The starting design is a 67-residue minibinder that lays two helices against an iron-sulfur cluster carrier protein from Chloroflexota.

Target: MVEHTQRARLDYVNTVFVVGSGKGGVGKSTVSVNLAVALAQRGASVGLLDGDAYGPSIPLMLGVRKRAASQGTGAVLPLAERKEIAPEKKLQPLLRYGVKVMSVGFFIGEEQAVAPMPDVLGLLIRQLLYSVNWGELDYLIIDLPPGTSEPQATLCREVQLDGAVLVTTPQDIARIDTSKALTMFKNGNVPVLGVIQNMDGFMCPHCGERVEIFPQSREARVQLDDLPLLGRIPLDPSAAAYSDKGYPAVVSMPESPVAQALVDAAEQVAASAARLKRVSAADEKEKGDTEEKAQTEDERED

Starting design: MSLKERMEILHFVLKGTLYERAPRASGKPPTVKVKLRKEGDSYYLYAWVNGKPPERYSLEQAIERSR

The predicted pose of the binder on its target:
């Protein structure tokens, strides 16, 4: 018999979703940051857990890298101080752009070139779900490490997740790495909320028109037909430059097509998550009614 | 990442895990204390739960206990 692992429920958050990708270099962390900030801009209480142990991309993009390191906050713990935190004293996340931020990068020195062992990374990410004072959240976004290794699989298997968002590009949607990511979520019984296709077109700096750089193949379109398309995010060099300075596109360029695409994608993620919850609630009610009806019929036949 | 640094991450993880899983008598919160100790060329975590004698964890044992 296949063993059923009891997934941990996060009582403090209404909707928990992960952001994953089949490989690095697709802009996953940029999408995660802008989704979080866009949801917070609409008044939601939002947490963002950065699970990328290699490089400080999310702290950089939110402009908290220098503050976290210099302030010795609960989010950035000097190695000598970690042993003295009482278990009931939770870490405090950093607050930036209305988003509560925690990062595994705060536990790994900036000079580290090598990520922790995969199982250590997975355990750290999981523990930050319980040992951080997230407060009550409408959304918790977990930005997974890229790929489909043990940290990603462990989280999908062990935590009750409301869904997964897959970030990819027009070139990568049909590739084996994308298929592996989809399979991982399916095997973990994590509903795929949909796909965000990043680097889909280029914003011309002179005329403002969107130029298609890579036409999609037939295979890529078939794969998209099987999954909701939550957004198509153009590449904008100005948005990239601001992001490197700690200003996400939805903050620095709110009227731009790239920011509007990211805001729309955030709305689609929220709508997709809400739809799946309504479907799940209706299915549970129908199942309960059927079981009650069957029990009544059995008793009458006795 | 050095053995010491990995064990420092696991100090945080193990302490939290033991606190969440420890027996709770009459609704009282458990007491959990975890210390990192260097023994020779290696590192160990010692954990005291509810006043019992400490249990000693190597890197691999701390990982397994935290699963």

Below, residues numbered up to 67 are the binder's, and higher numbers are the target's. On the first helix, Phe12 nestles among target residues including Leu91, Phe107 and Leu124, while Thr17 and Glu20 hydrogen-bond to Gln127. The second helix rests Ile63 against Asp119, Val120 and Leu123. All structures and outcomes here are computed, with nothing measured in a lab.

The first trial changes Met1 to Leu, Tyr19 to Glu, Val32 to Ile and Arg67 to Asp. Met1 touches Ile108 and Pro116, Tyr19 covers Pro87 and Glu88, Val32 grazes Pro87, and Arg67 forms a salt bridge with Asp119. In prediction, the variant looks like a worse binder than the start. It finds no reliable pose, perhaps because acids now face Glu88 and Asp119.

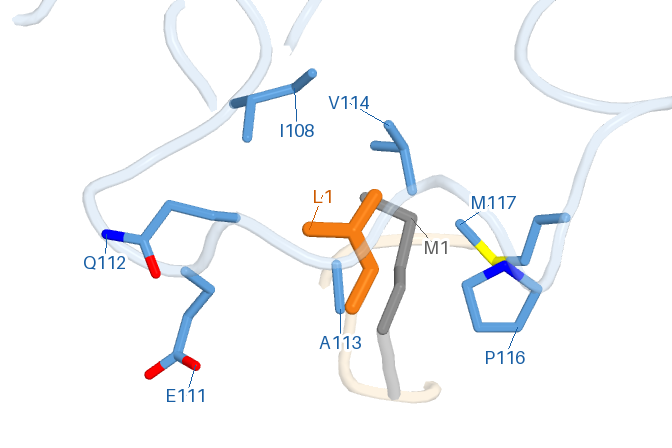
Met1 to Leu near Ile108 and Pro116, with the old side chain gray, the new one orange and target residues blue. Each close-up shows one of several predicted models, with close polar atoms joined by dashes; only those that persist from model to model count as bonds in the text.

The next trial changes His11 to Glu, Arg21 to Glu, Pro23 to Lys and Thr31 to Asp. His11 brushes Arg82 and Lys83, Arg21 sits near the like-charged Arg126, and the others lack steady contact. With these mutations, binding is expected to stay about flat, so the start remains the current lead. Glu11 meets Lys83 and the repulsion disappears, but losing Glu20's bond to Gln127 may offset this.

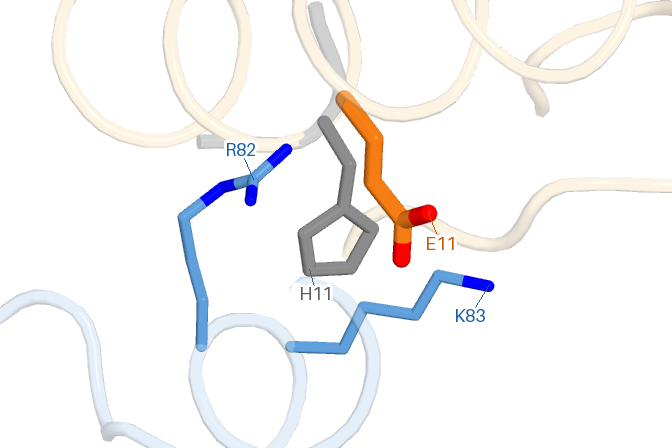
His11 to Glu beside Arg82 and Lys83.

Glu8 to Gln and Leu10 to Phe follow, both on the first helix. Glu8 skims Leu79 and Arg82, and Leu10 skims Val120 and Leu123. The predicted strength of binding shrinks sharply. No dependable pose emerges to explain why, though a rigid ring may crowd the target's helix.

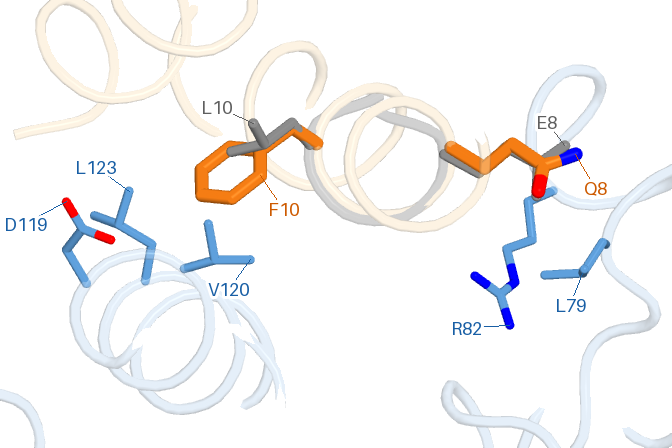
Glu8 to Gln and Leu10 to Phe, overlaid on the earlier pose, near Arg82, Val120 and Leu123.

The fourth trial pairs Val13 to Ile with Leu59 to Glu. Val13 rests on Leu123, while Leu59, on the second helix, just reaches Met117. Carrying both, the binder forms a stronger modelled interaction and becomes the current lead. Ile13 spans Leu123 and Leu124, and Leu10 settles on Val120, although Arg6 leaves Met117 and Ile9 leaves Val120. Glu59 holds no steady contact, so fuller hydrophobic packing is a plausible reason, but neither mutation is tested alone.

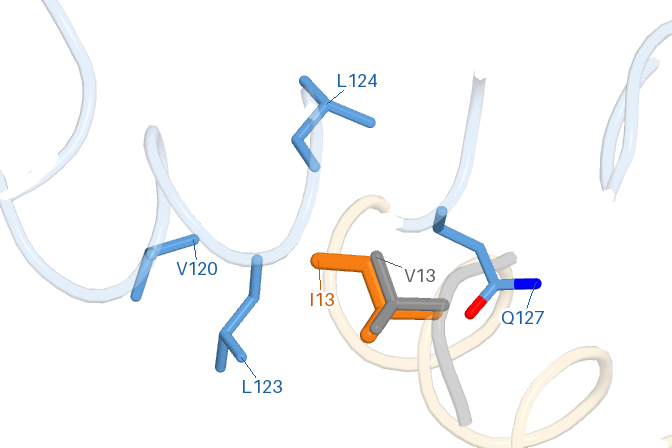
Val13 to Ile beside Leu123 and Leu124.

Next come Glu5 to Asn, Glu8 to Gln, Phe12 to Met and Ile63 to Met. Glu5 has no steady partner, Glu8 now forms a salt bridge with Lys83, Phe12 fills its hydrophobic pocket, and Ile63 touches Val120. The prediction classes this mutant as strongly affinity-reducing. Its placement is uncertain; losing a charge pair while making two packing side chains more flexible may be too costly.

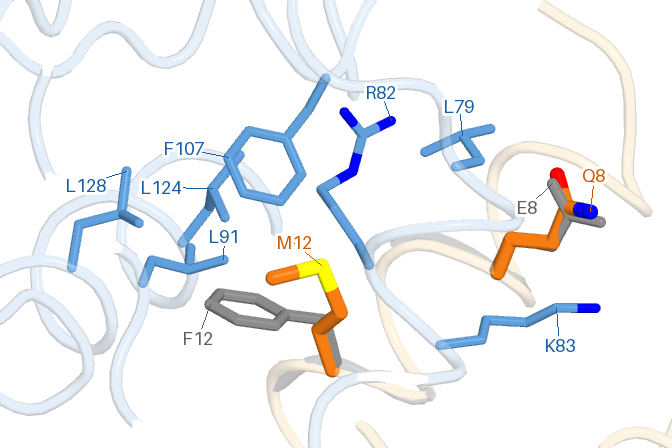
Phe12 to Met and Glu8 to Gln, overlaid on the earlier pose, near Lys83, Leu91 and Phe107.

The sixth trial changes Lys15 to Arg and Ser66 to Ile. Lys15 lies on Pro87 and hydrogen-bonds to Ile85's backbone; Ser66 touches Leu123 and bonds through its own backbone to Arg126. Against the current lead, the variant loses heavily on predicted affinity. Ile66 keeps serine's contacts and Arg15 keeps Pro87, but the Ile85 bond disappears and Ile63 leaves Val120, which may contribute.

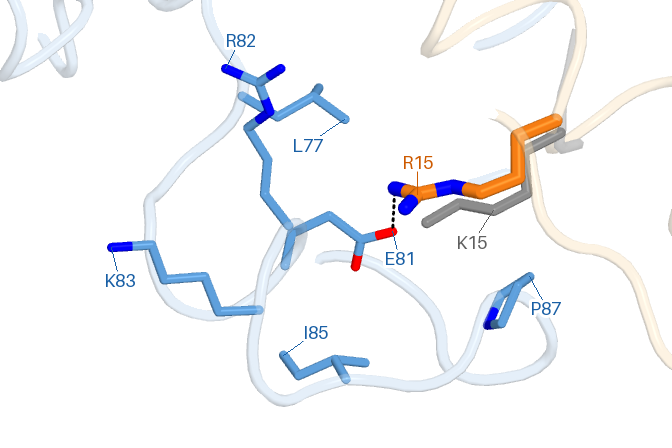
Lys15 to Arg beside Ile85 and Pro87.

Another trial combines Glu8 to Phe, His11 to Asp, Lys15 to Phe and Ile63 to His. Glu8 pairs with Lys83, which His11 grazes, Lys15 bonds to Ile85, and Ile63 meets Val120. This looks like a far worse binder in the model. No clear pose forms, possibly because phenylalanine can supply neither the salt bridge nor the hydrogen bond.

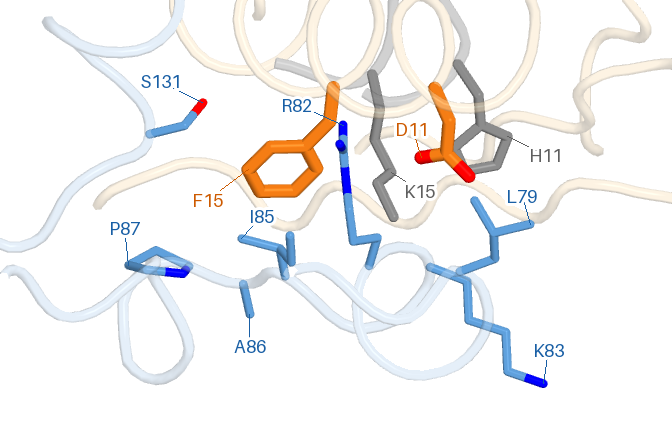
Lys15 to Phe and His11 to Asp near Lys83, Ile85 and Pro87.

The eighth trial changes Arg6 to Asn, Glu8 to Asp, Lys15 to His and Ser58 to Thr. Arg6 and the loop residue Ser58 lack steady partners, while Glu8 holds Lys83 and Lys15 holds Ile85 and Pro87. With these mutations, binding is predicted to go up, making this the current lead. Asn6 meets Met117, Asp8 rests on Ala80 despite nearby Glu81, His15 lies on Pro87 and hydrogen-bonds to Glu88, and Ile9 regains Val120. Shorter side chains may let the helix seat more snugly.

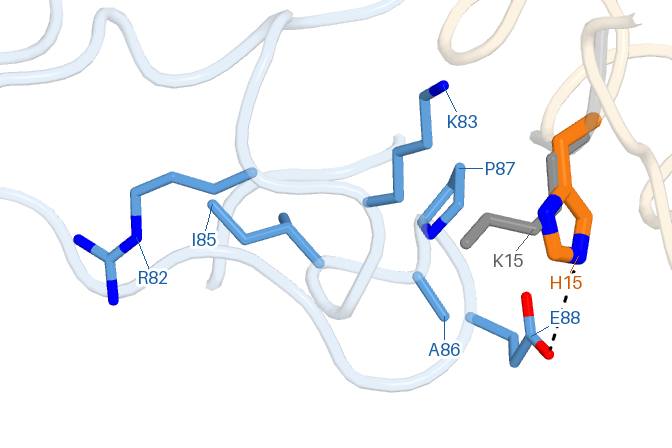
Lys15 to His beside Ile85, Pro87 and Glu88.

Then come Met1 to Tyr, Glu20 to Arg, Glu59 to Lys and Ile63 to Ser. Met1 lies against Ile108 and Val114 through Pro116, Glu20 bonds to Gln127 and touches Tyr130, Glu59 brushes Met117, and Ile63 covers Val120 and Leu123. Computed binding strength falls steeply. The pose is unresolved, but serine offers little hydrophobic surface, and the charge reversal may disturb the Gln127 bond.

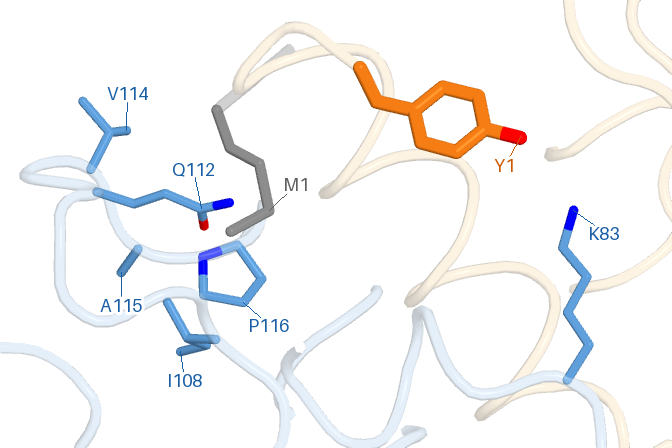
Met1 to Tyr, overlaid on the earlier pose, near Ile108, Val114 and Pro116.

The tenth trial changes Met1 to Ala, Glu5 to Ser, Phe12 to Met and Leu36 to Phe. Met1 and Phe12 occupy their hydrophobic sites, Glu5 now bonds to Gln112, and Leu36, on a strand, has no steady target contact. Carrying these, the binder forms a much weaker predicted interaction than the current lead. Ala1 loses hold, Ser5 only grazes Gln112, and Met12 keeps just Phe107, suggesting underfilled sites.

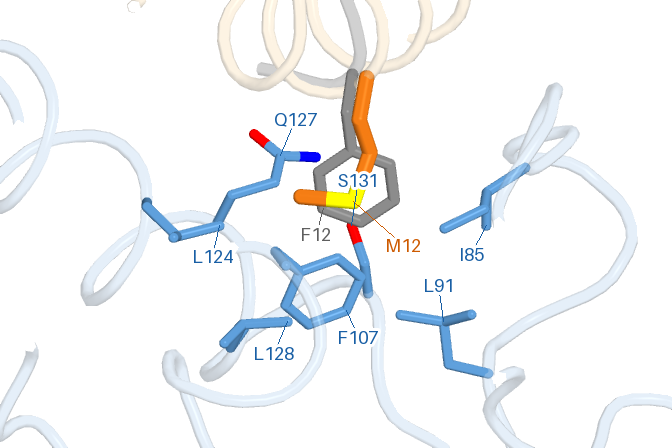
Phe12 to Met among Leu91, Phe107 and Leu124.

Gly16 to Ile, Pro23 to Lys, Glu59 to Leu and Ser66 to Leu come next. Gly16 hardly reaches Pro87 and Gln127, Pro23 lacks a partner, Glu59 skims Met117, and Ser66 meets Leu123 and Arg126. The prediction classes this mutant as affinity-enhancing, and it becomes the current lead. Ile16 presses on Pro87, the restored Leu59 rests on Met117, and Leu66 keeps serine's contacts, while Lys23 stays free. The added nonpolar surface probably outweighs Phe12's withdrawal from Gln127 and Leu128.

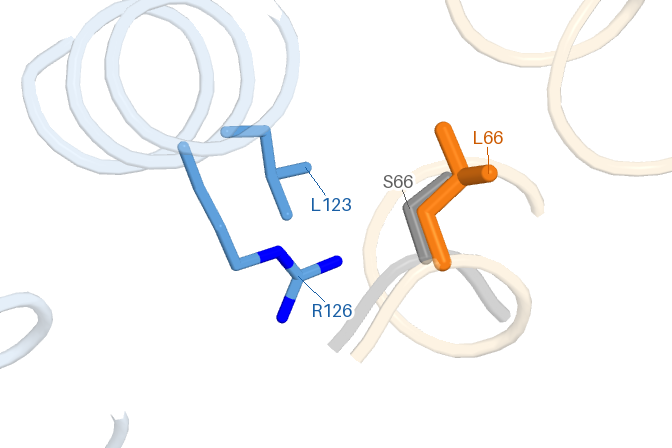
Ser66 to Leu beside Leu123 and Arg126.

The twelfth trial changes Asn6 to Gln, Leu10 to Ile, Phe12 to Leu and Leu59 to Gly. Asn6 now bonds to Met117's backbone, Leu10 touches Val120, Phe12 sits in its pocket, and Leu59 covers Met117. Against the current lead, the variant loses badly on predicted affinity. It has no trustworthy pose. Even conservative swaps can spoil a close fit, and glycine may loosen the second helix.

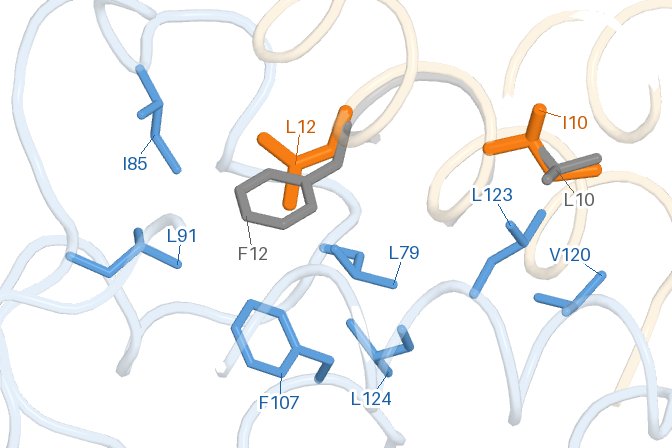
Phe12 to Leu and Leu10 to Ile near Phe107, Val120 and Leu124.

Met1 to Lys and Leu66 to Trp alter both ends of the chain. Met1 contacts Ile108, Ala115 and Pro116, and Leu66 contacts Leu123 and Arg126. The modelled variant looks like a much worse binder. Trp66 retains those partners while Lys1 holds none, suggesting that charge suits the nonpolar patch poorly, though tryptophan's bulk may also matter.

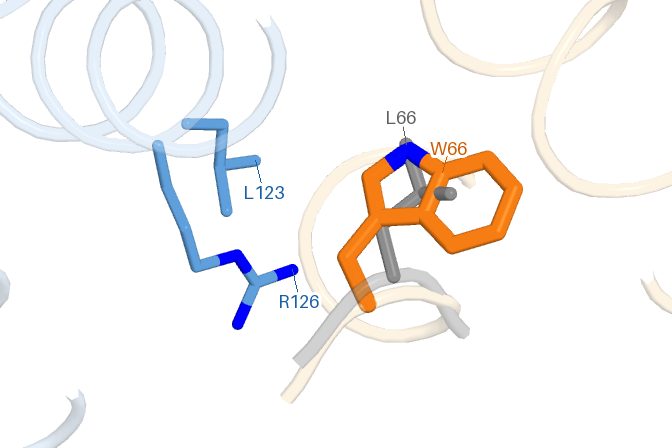
Leu66 to Trp beside Leu123 and Arg126.

The fourteenth trial restores starting residues: Asn6 to Arg, Asp8 to Glu, Ile16 to Gly and Leu66 to Ser. Asn6 holds Met117 and Val120, Asp8 touches Ala80, Ile16 touches Pro87, and Leu66 meets Leu123 and Arg126. With these mutations, binding is expected to go far down. Ser66 keeps its partners, but the other three merely brush the target, and Arg21 again approaches Arg126. The first helix probably sits less snugly.

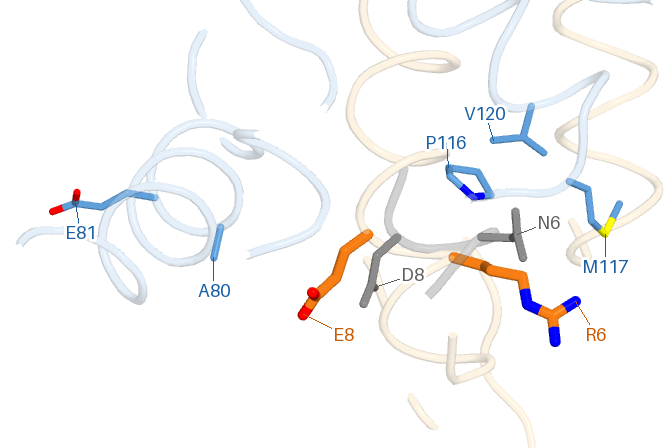
Asn6 to Arg and Asp8 to Glu near Ala80, Met117 and Val120.

The next trial changes His15 to Ser, Tyr43 to Trp, Lys52 to Glu and Thr58 to Ser. Only His15 has steady partners, now Ile85 and Pro87. Predicted binding strength persists at about the same level, and the current lead stays. Ser15 keeps Ile85, Ile16 gains Gln127 and the others remain free, suggesting that histidine's ring is dispensable here.

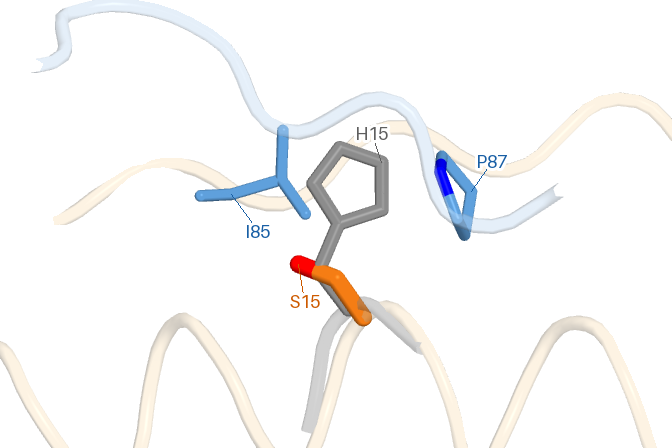
His15 to Ser beside Ile85 and Pro87.

The best design is the eleventh trial's, predicted to bind far better than the start, with a confidently modelled interface. It carries Arg6 to Asn, Glu8 to Asp, Val13 to Ile, Lys15 to His, Gly16 to Ile, Pro23 to Lys, Ser58 to Thr and Ser66 to Leu.

Final design: MSLKENMDILHFILHITLYERAKRASGKPPTVKVKLRKEGDSYYLYAWVNGKPPERYTLEQAIERLR

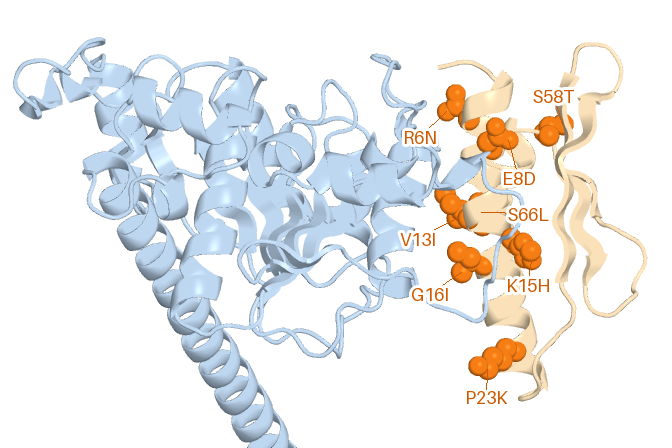
The final complex, with the target pale blue, the binder pale orange and side chains that differ from the start as orange spheres.

For this target, the predictions favor a broad hydrophobic face. Phe12 supplies an aromatic ring to Leu91, Phe107 and Leu124, and Met1 lays a flexible nonpolar chain on Ile108 and Pro116. Aliphatic side chains at binder positions 9, 10, 13, 63 and 66 cover Val120, Leu123 and Leu124, with Ile16 on Pro87 and Leu59 on Met117. Around that face, they favor short polar residues at 6 and 8, Thr17 bonding to Gln127, Tyr19 against Pro87 and Glu88, and Arg67 pairing with Asp119. Position 15 accommodates lysine, histidine or serine, whereas variants with arginine or phenylalanine fare poorly. The predictions also disfavor every variant that replaces Met1, Phe12 or Ile63, although those mutations always come with others, so their individual costs remain inferred.